# Editing an antibody Fv against a PepSY domain-containing protein

The target, a PepSY domain-containing protein from Enterobacterales: MKKVFLITALSLGIVATANAAYISGDYPVCISENAFDRLHTAASHDDKEAVAKLMQTECLFLKEGFPIEKVVSQGWTSGVAHVKVYVKGSGEIIDVWTNSENLKSGKK

The starting Fv, numbered sequentially along each chain: VH: EVQLVESGGGLVQPGGSLRLSCAASGFTVSSDDMVWVRQAPGKGLEWVAFIKYDGSKKYYADTMKGRFTISRDNSKNTLYLQMNSLRAEDTAVYYCTRDDGKNPEGDVWGQGTLVTVSS VL: DIQMTQSPSSLSASVGDRVTITCSASSSISDVYWYQQKPGKSPKPWIYRTSNLLSGVPSRFSGSGSGTDFTLTISSLQPEDFATYYCQHNSLYTLTFGQGTKVEIK

Folding the sequences together gives this model.
Amino acid sequence: MKKVFLITALSLGIVATANAAYISGDYPVCISENAFDRLHTAASHDDKEAVAKLMQTECLFLKEGFPIEKVVSQGWTSGVAHVKVYVKGSGEIIDVWTNSENLKSGKK
Amino acid sequence: EVQLVESGGGLVQPGGSLRLSCAASGFTVSSDDMVWVRQAPGKGLEWVAFIKYDGSKKYYADTMKGRFTISRDNSKNTLYLQMNSLRAEDTAVYYCTRDDGKNPEGDVWGQGTLVTVSS
Amino acid sequence: DIQMTQSPSSLSASVGDRVTITCSASSSISDVYWYQQKPGKSPKPWIYRTSNLLSGVPSRFSGSGSGTDFTLTISSLQPEDFATYYCQHNSLYTLTFGQGTKVEIK
Repeated sequence: MKKVFLITALSLGIVATANAAYISGDYPVCISENAFDRLHTAASHDDKEAVAKLMQTECLFLKEGFPIEKVVSQGWTSGVAHVKVYVKGSGEIIDVWTNSENLKSGKK
Repeated sequence: EVQLVESGGGLVQPGGSLRLSCAASGFTVSSDDMVWVRQAPGKGLEWVAFIKYDGSKKYYADTMKGRFTISRDNSKNTLYLQMNSLRAEDTAVYYCTRDDGKNPEGDVWGQGTLVTVSS
Repeated sequence: DIQMTQSPSSLSASVGDRVTITCSASSSISDVYWYQQKPGKSPKPWIYRTSNLLSGVPSRFSGSGSGTDFTLTISSLQPEDFATYYCQHNSLYTLTFGQGTKVEIK
């Protein structure tokens, strides 16, 4: 279980703010907003073939703890988050769209 | 700087219609997700409708579906809520608000406009 | 859909008291948002994503929680904290508010 880490001196003796974000791994991410919208629509209609195709092409699961380079947007309304993630092998930073619930903050 | 001003509320008979307006200044309604939330007198907050920043998706709470329509007019920088088939339980203050997902400090609520549905 | 239940519905406390408001979800969620509303005024964003205070929110306020249980705490209640507090969650285009907790000063 992850803790929300506030600025306190309780356990560390040093004031630290854990502002790093990471992927929970419980939800897919998609490489475009359009793909995420199509995944949502396919899932809501129980269209397993469309879901499987999207998961093979434009969407994937990132492992638990996968670091988020930047949260571009995450509001209180849509439940959709737009984040940038680092692809270690290529050195690329890519945009992905995912459920807001897939974003965690604090100590991993 | 960023302001939302609701208007168009008033007294209406059951079964009637009203169109609420939300005039925006200090930002463009087409750049952020926009939402209507209502509050019946002495009651809590209840979500009404959502429109995605690009206008591609609109969503409604189940009790409003089929009766209410969210829309916008970008040339007037204005959000609308068309309310049809009004019922007594639709009596509430209606707020418009935006979701600045990039900066939570930019999440602004209007002052609200009162809709009273009564014979 | 997820239901959000706040506890208590109302409370009275003295200046200086520690006050805790609970928001419980019907199933596991990642985060809640908190709003403060004073009589006759629009709701004000107060805490975003469970624990982050908006600018201008006094440091006596804090938010915490995970899973189904979330809290808003006021460490030392002040007269200006008289208000109703709402929690809120969003799940893919569905917004759900708790019913509110009214805080009254004795």

All complexes were modelled, so structures and binding outcomes alike are predictions rather than measurements.

## 1. Light S91D+L95I

For light S91D+L95I, both in CDR-L3, the model expected binding to rise. Light Asp91 gave up serine's hydrogen bond to target Glu101, while light Ser30 formed new ones to that residue. Light Ile95 kept leucine's contact with target Thr77 but not with Trp76. The gain may have been indirect, through Ser30. This candidate became the working design.

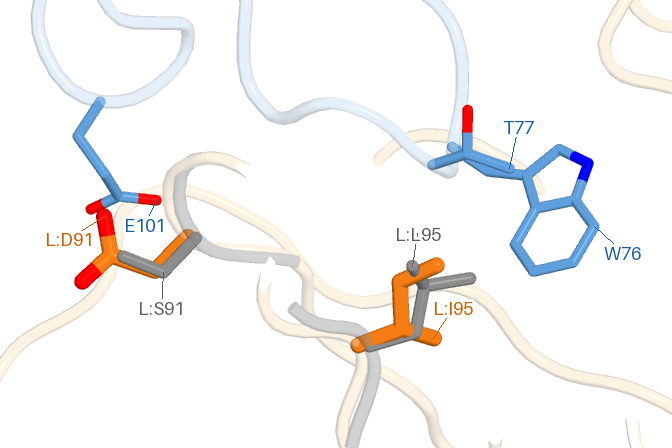
Light S91D+L95I near target Trp76, Thr77 and Glu101, with old side chains gray, new ones orange and target residues blue. Here and below, any dashes link polar atoms that lie close in one sampled model; a bond that most other predictions lack is treated as absent in the text.

## 2. Light Q88F+D91P

After light Q88F+D91P in CDR-L3, predicted affinity was far lower. Light Gln88 had hydrogen-bonded to the backbone of target Trp76; phenylalanine still touched Trp76 but could not make that bond. Light Pro91, like the aspartate, only grazed target Glu101, though it may have strained the loop. The edits were discarded.

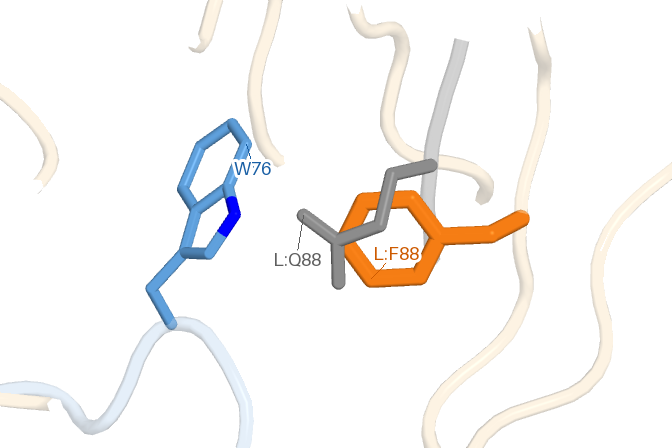
Light Q88F beside target Trp76.

## 3. Heavy K102Y + light I95E

Modelled binding after heavy K102Y + light I95E was far worse than that of the working design. In CDR-H3, heavy Lys102 had only brushed target Val72 and Ser73, while light Ile95 had rested against Thr77. No reliable pose emerged. Burying a charge beside Thr77 was a plausible cost, but the contacts could not confirm it.

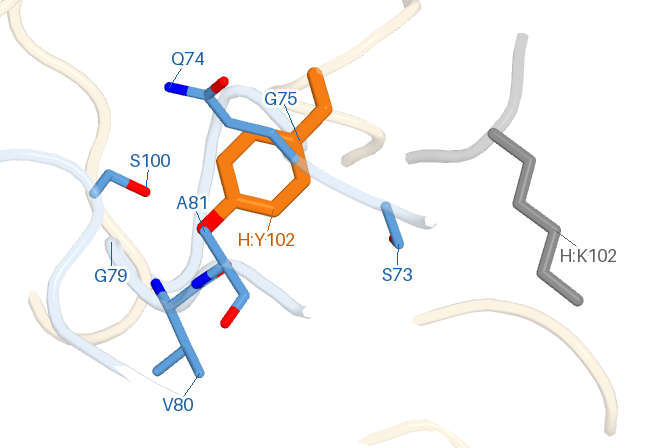
Heavy K102Y, laid onto the earlier design's pose, near target Ser73, Gln74 and Gly75.

## 4. Heavy G101P + light Y93G

Carrying heavy G101P + light Y93G, the binder was predicted to bind far worse than the working design. Heavy Gly101 in CDR-H3 had shared a backbone hydrogen bond with target Gln74. Light Tyr93 in CDR-L3 had shared one with target Ser78 and leaned on His40. Stiffening one loop or removing the other's ring could explain why the model found no dependable pose.

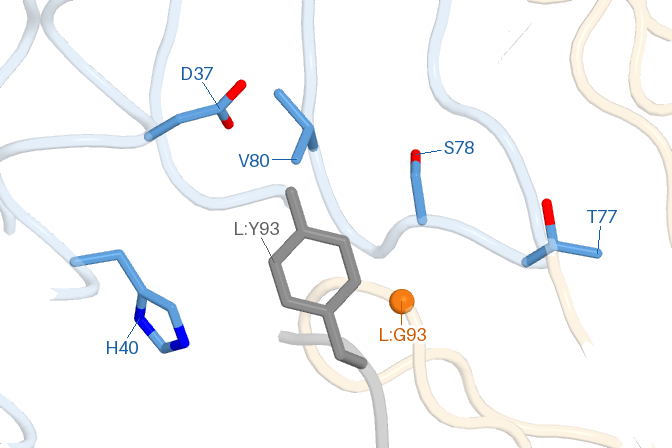
Light Y93G with target Asp37, His40, Ser78 and Val80.

## 5. Light I29Y+R49Y

The candidate with light I29Y+R49Y fell far short of the working design in predicted binding. Light Ile29 in CDR-L1 had scarcely reached target Glu101, whereas light Arg49 in CDR-L2 had lain against target Gln74 and hydrogen-bonded to its backbone. The new pose was too uncertain to show whether the rigid rings fitted.

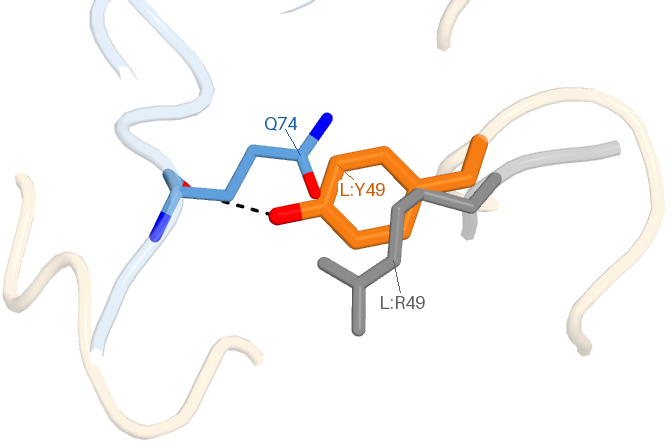
Light R49Y beside target Gln74.

## 6. Heavy D107H + light L92V

For heavy D107H + light L92V, the model expected binding to strengthen. Heavy His107 in CDR-H3 touched target Trp76 as aspartate had, but a ring probably suited the indole better than a charge did. In CDR-L3, the smaller light Val92 kept leucine's contacts with target Phe36, His40 and Asn99.

Around Trp76, light Tyr35 and Pro45 came into contact and heavy Pro104 added a backbone hydrogen bond, while heavy Val35 and Thr97 lost touch. Both edits entered the working design.

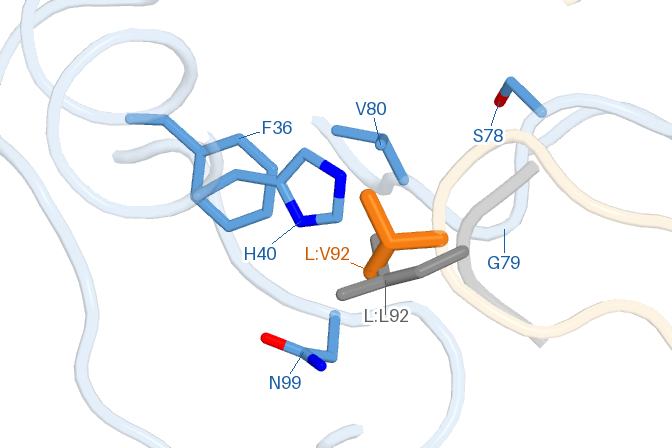
Light L92V among target Phe36, His40, Val80 and Asn99.

## 7. Heavy P104G + light Y48S

After heavy P104G + light Y48S, computed affinity was lower. Heavy Gly104 in CDR-H3 lost proline's backbone hydrogen bond to target Trp76. Light Ser48, in the framework, still touched Trp76 but offered less surface than tyrosine. A more flexible loop and a thinner wall probably loosened the pocket around the tryptophan.

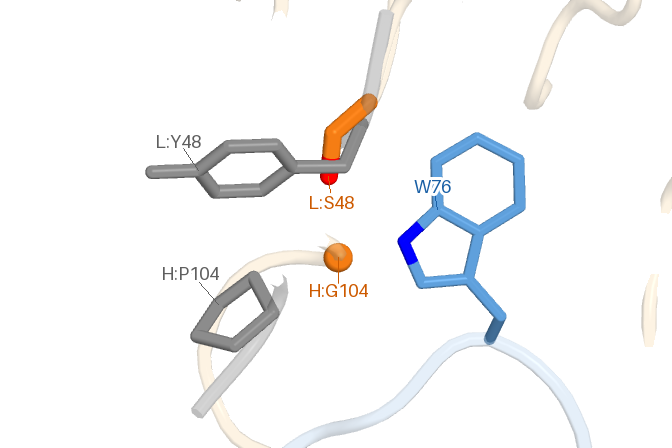
Heavy P104G + light Y48S around target Trp76.

## 8. Heavy Y59S + light D31Y

Predicted binding after heavy Y59S + light D31Y was better than that of the working design. Heavy Ser59 in CDR-H2 gave up tyrosine's contact with target His40. In CDR-L1, light Asp31 had hardly touched target Glu101, a like charge; tyrosine instead lay against target Gln74 and Leu103 and hydrogen-bonded to the Leu103 backbone. That added reach was the likelier source of the gain, and both edits were carried forward.

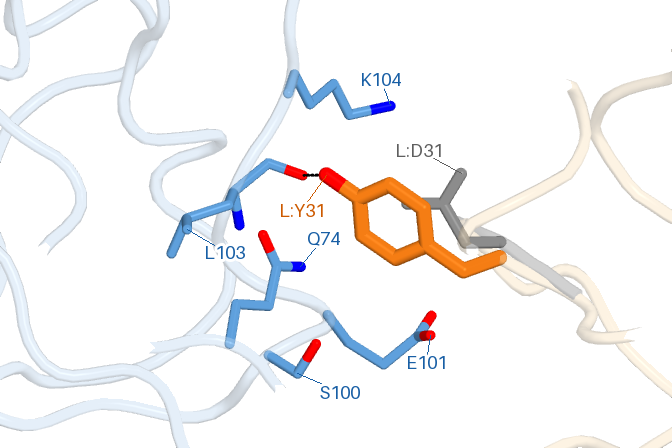
Light D31Y with target Gln74, Glu101 and Leu103.

## 9. Light Y48E+Y93K

Carrying light Y48E+Y93K, the binder was expected to bind far worse than the working design. Light Tyr48 had lined the pocket for target Trp76. Light Tyr93 had covered target Asp37, His40, Ser78 and Val80, hydrogen-bonding to Asp37 and the Ser78 backbone. Neither replacement held a lasting contact, even with Asp37 available to lysine, suggesting that flexible charges were poor substitutes for these rings.

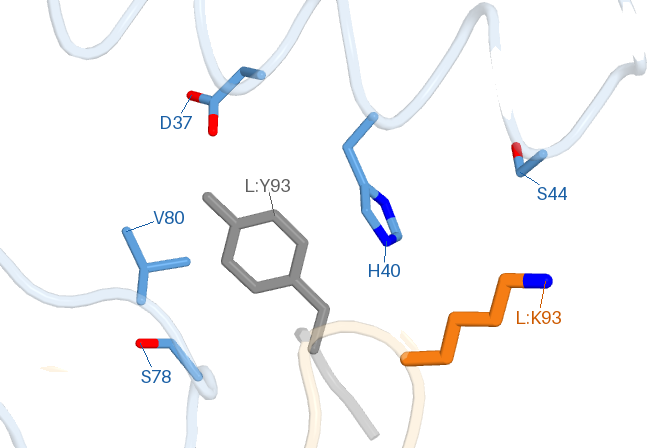
Light Y93K with target Asp37, His40, Ser78 and Val80.

## 10. Light N90L+I95L

The candidate with light N90L+I95L roughly matched the working design in modelled binding. In CDR-L3, light Leu90 lost asparagine's hydrogen bond to the target Trp76 backbone but spread over Trp76 through Gly79. Restored light Leu95 still touched target Thr77, while heavy Asp99 lost its bonds to that threonine. Added nonpolar contact may have offset the polar losses. Neither edit was kept.

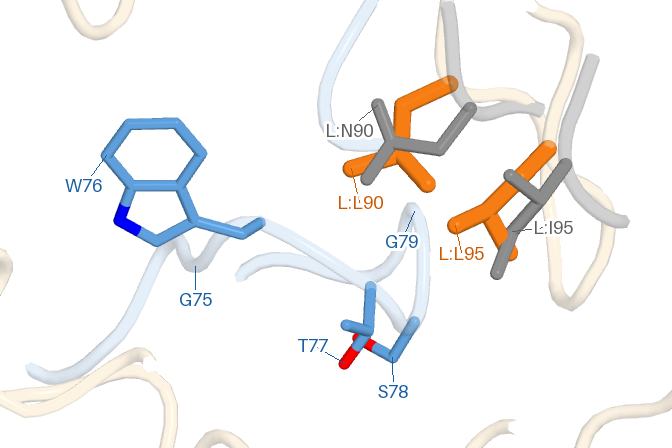
Light N90L+I95L along target Gly75 through Gly79.

## 11. Heavy P104G + light Y31V

For heavy P104G + light Y31V, the model expected binding to fall. Glycine again lost the backbone hydrogen bond from heavy Pro104 to target Trp76. Light Val31, apparently too short, gave up tyrosine's hold on target Gln74 and Leu103 and merely grazed Glu101. New bonds to Trp76 from heavy His107 and light Tyr35 did not make up the difference.

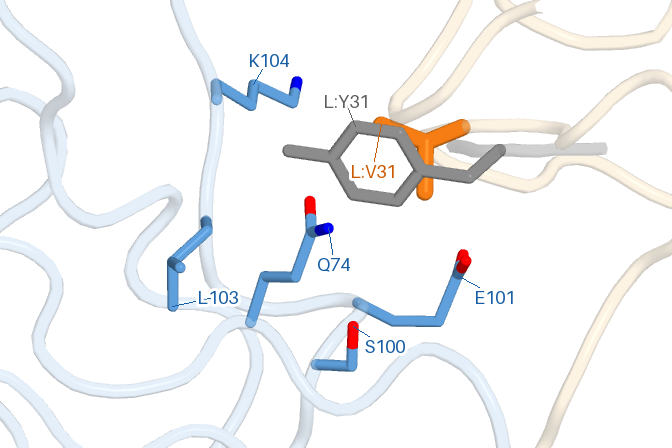
Light Y31V with target Gln74, Glu101 and Leu103.

## 12. Heavy G101M + light L54I

After heavy G101M + light L54I, predicted affinity was about the same. Heavy Met101 kept glycine's backbone hydrogen bond with target Gln74, and light Ile54 in CDR-L2 touched target Trp76 as leucine had. A backbone bond can survive a new side chain, and the isomer swap preserved nonpolar character. The working design stayed unchanged.

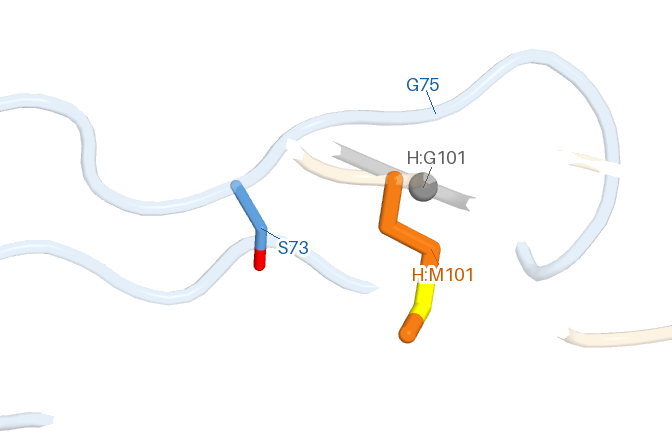
Heavy G101M near target Ser73 and Gly75.

## 13. Light V92T+Y93N

Computed binding after light V92T+Y93N was far worse than that of the working design. Light Thr92 kept valine's contacts with target Phe36 and His40 and added a hydrogen bond to His40, but lost Asn99. Light Asn93 retained none of tyrosine's hold on target Asp37, His40, Ser78 and Val80. The missing ring was again the likelier cause.

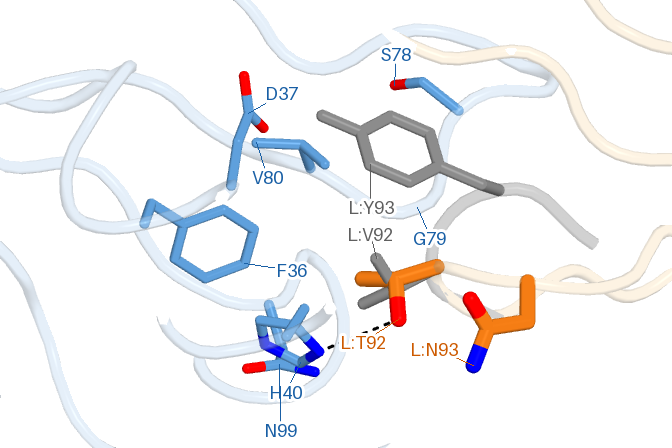
Light V92T+Y93N with target Phe36, Asp37, His40 and Ser78.

## 14. Heavy S56T + light S30R

Carrying heavy S56T + light S30R, the binder was predicted to bind much like the working design. Heavy position 56 in CDR-H2 stayed at the fringe of target Asp37. In CDR-L1, light Arg30 kept part of serine's hydrogen bonding to target Glu101 and formed a salt bridge with target Asp26, but approached the positive Lys104. Attraction and repulsion may have cancelled, and the edits were not adopted.

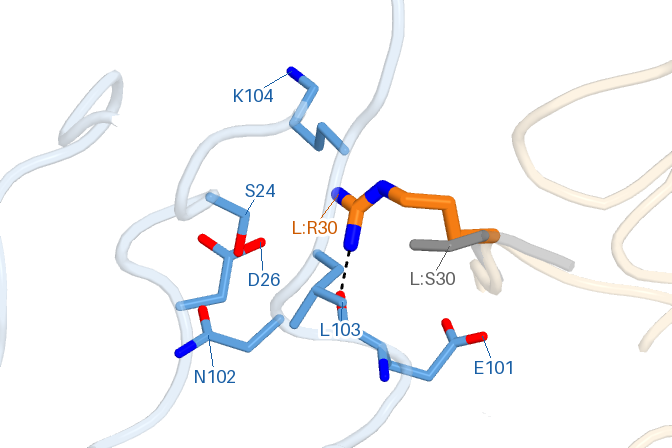
Light S30R with target Asp26, Glu101 and Lys104.

## 15. Heavy D99L + light D91L

The candidate with heavy D99L + light D91L greatly underperformed the working design in predicted binding. Heavy Asp99 in CDR-H3 had touched target Gly75 through Thr77, hydrogen-bonding to the Trp76 and Thr77 backbones and the Thr77 side chain. Leucine stayed against those two residues but could bond only through its own backbone. Light position 91 remained marginal, pointing to the lost carboxylate.

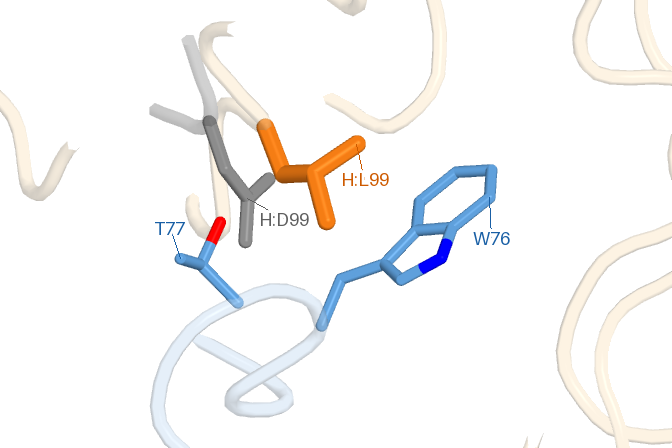
Heavy D99L beside target Trp76 and Thr77, with the old binder laid onto the new pose.

## 16. Heavy D99N+P104A

For heavy D99N+P104A, the model expected binding to drop steeply. Heavy Asn99 kept the bond to the target Trp76 backbone but lost Thr77, while heavy Ala104 preserved proline's backbone bond to Trp76. An amide apparently could not replace a carboxylate that accepts hydrogen bonds at both oxygens, although lost proline rigidity may also have mattered.

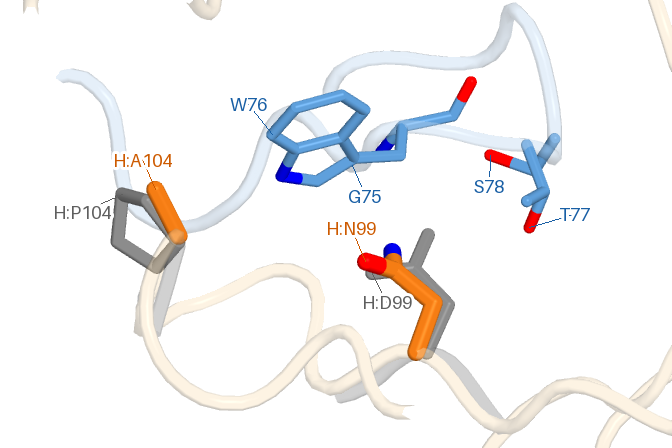
Heavy D99N+P104A with target Gly75, Trp76 and Thr77.

## 17. Light Y31G+N90E

After light Y31G+N90E, modelled affinity was lower. Light Gly31 lost tyrosine's contacts with target Gln74 and Leu103. Light Glu90 lay against target Trp76, Thr77 and Gly79 without asparagine's bond to the Trp76 backbone. Since the candidate with light Leu90 had tolerated losing that bond, the missing ring or the added charge was more suspect.

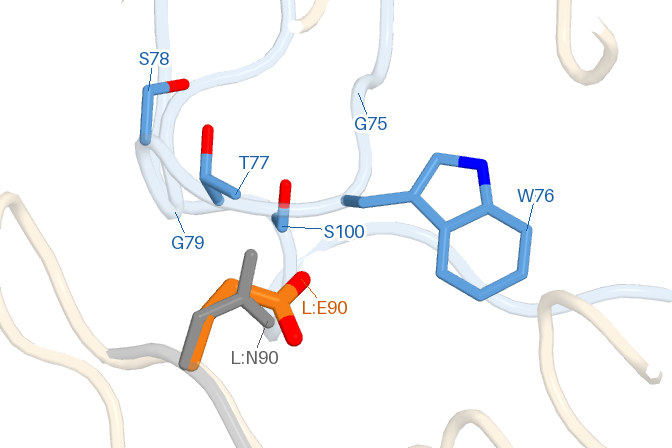
Light N90E along target Gly75 through Gly79.

## 18. Heavy D99S + light R49V

Predicted binding after heavy D99S + light R49V was worse than that of the working design. Heavy Ser99 only touched target Thr77, without aspartate's hydrogen bonds. Light Val49 still met target Gln74 but lacked arginine's bond to its backbone. Both shorter side chains probably left the target's loop less firmly held.

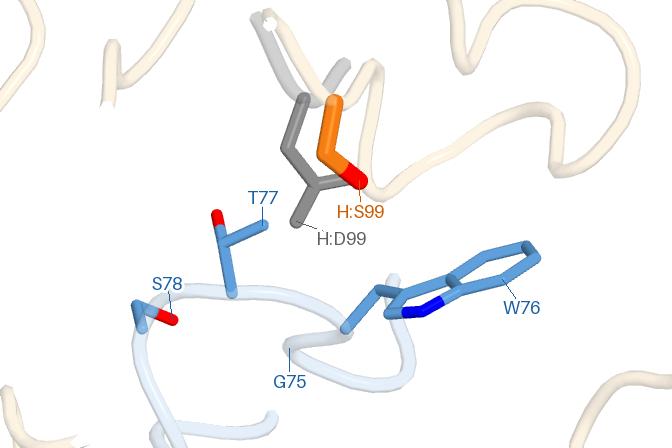
Heavy D99S with target Gly75, Trp76 and Thr77.

## The final design and what the target wants

The best design was candidate 8, with heavy Y59S+D107H and light D31Y+S91D+L92V+L95I. It was predicted to bind far better than the start, with a confidently modelled interface.

Its sequence: VH: EVQLVESGGGLVQPGGSLRLSCAASGFTVSSDDMVWVRQAPGKGLEWVAFIKYDGSKKSYADTMKGRFTISRDNSKNTLYLQMNSLRAEDTAVYYCTRDDGKNPEGHVWGQGTLVTVSS VL: DIQMTQSPSSLSASVGDRVTITCSASSSISYVYWYQQKPGKSPKPWIYRTSNLLSGVPSRFSGSGSGTDFTLTISSLQPEDFATYYCQHNDVYTITFGQGTKVEIK

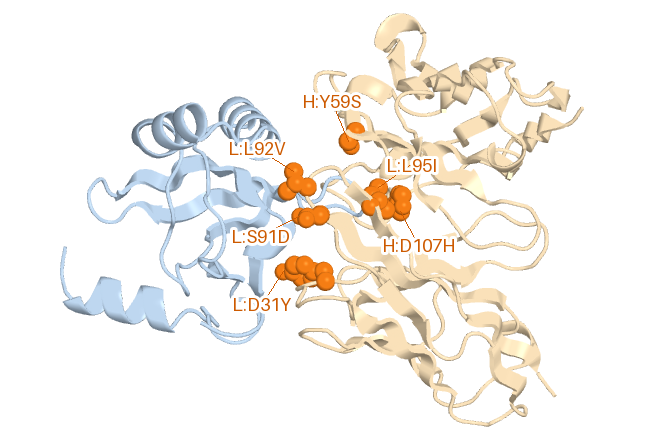
The final complex, with the target pale blue, the binder pale orange and side chains that differ from the start as orange spheres.

Because edits came in pairs, each position's role remained an inference. The predictions favored enclosing target Trp76 with rings and nonpolar side chains, including heavy Pro104 and His107 and light Tyr48 and Leu54. They also favored hydrogen bonds to the surrounding loop, Gln74 through Ser78, from heavy Asp99 and light Arg49 and Gln88.

On the flanks, they favored tyrosine at light 93 against target Asp37 and His40, and at light 31 against target Gln74 and Leu103. Nonpolar side chains suited light 92 and 95. Heavy Lys52 retained salt bridges to target Glu33 and Asp37, but was never varied.

The predictions argued against replacing heavy Asp99, even with asparagine, removing the rings at light 31 and 93, putting glycine at heavy 104, or placing glutamate at light 48, 90 or 95. Methionine at heavy 101, leucine at light 90 and arginine at light 30 appeared tolerated but brought no predicted gain.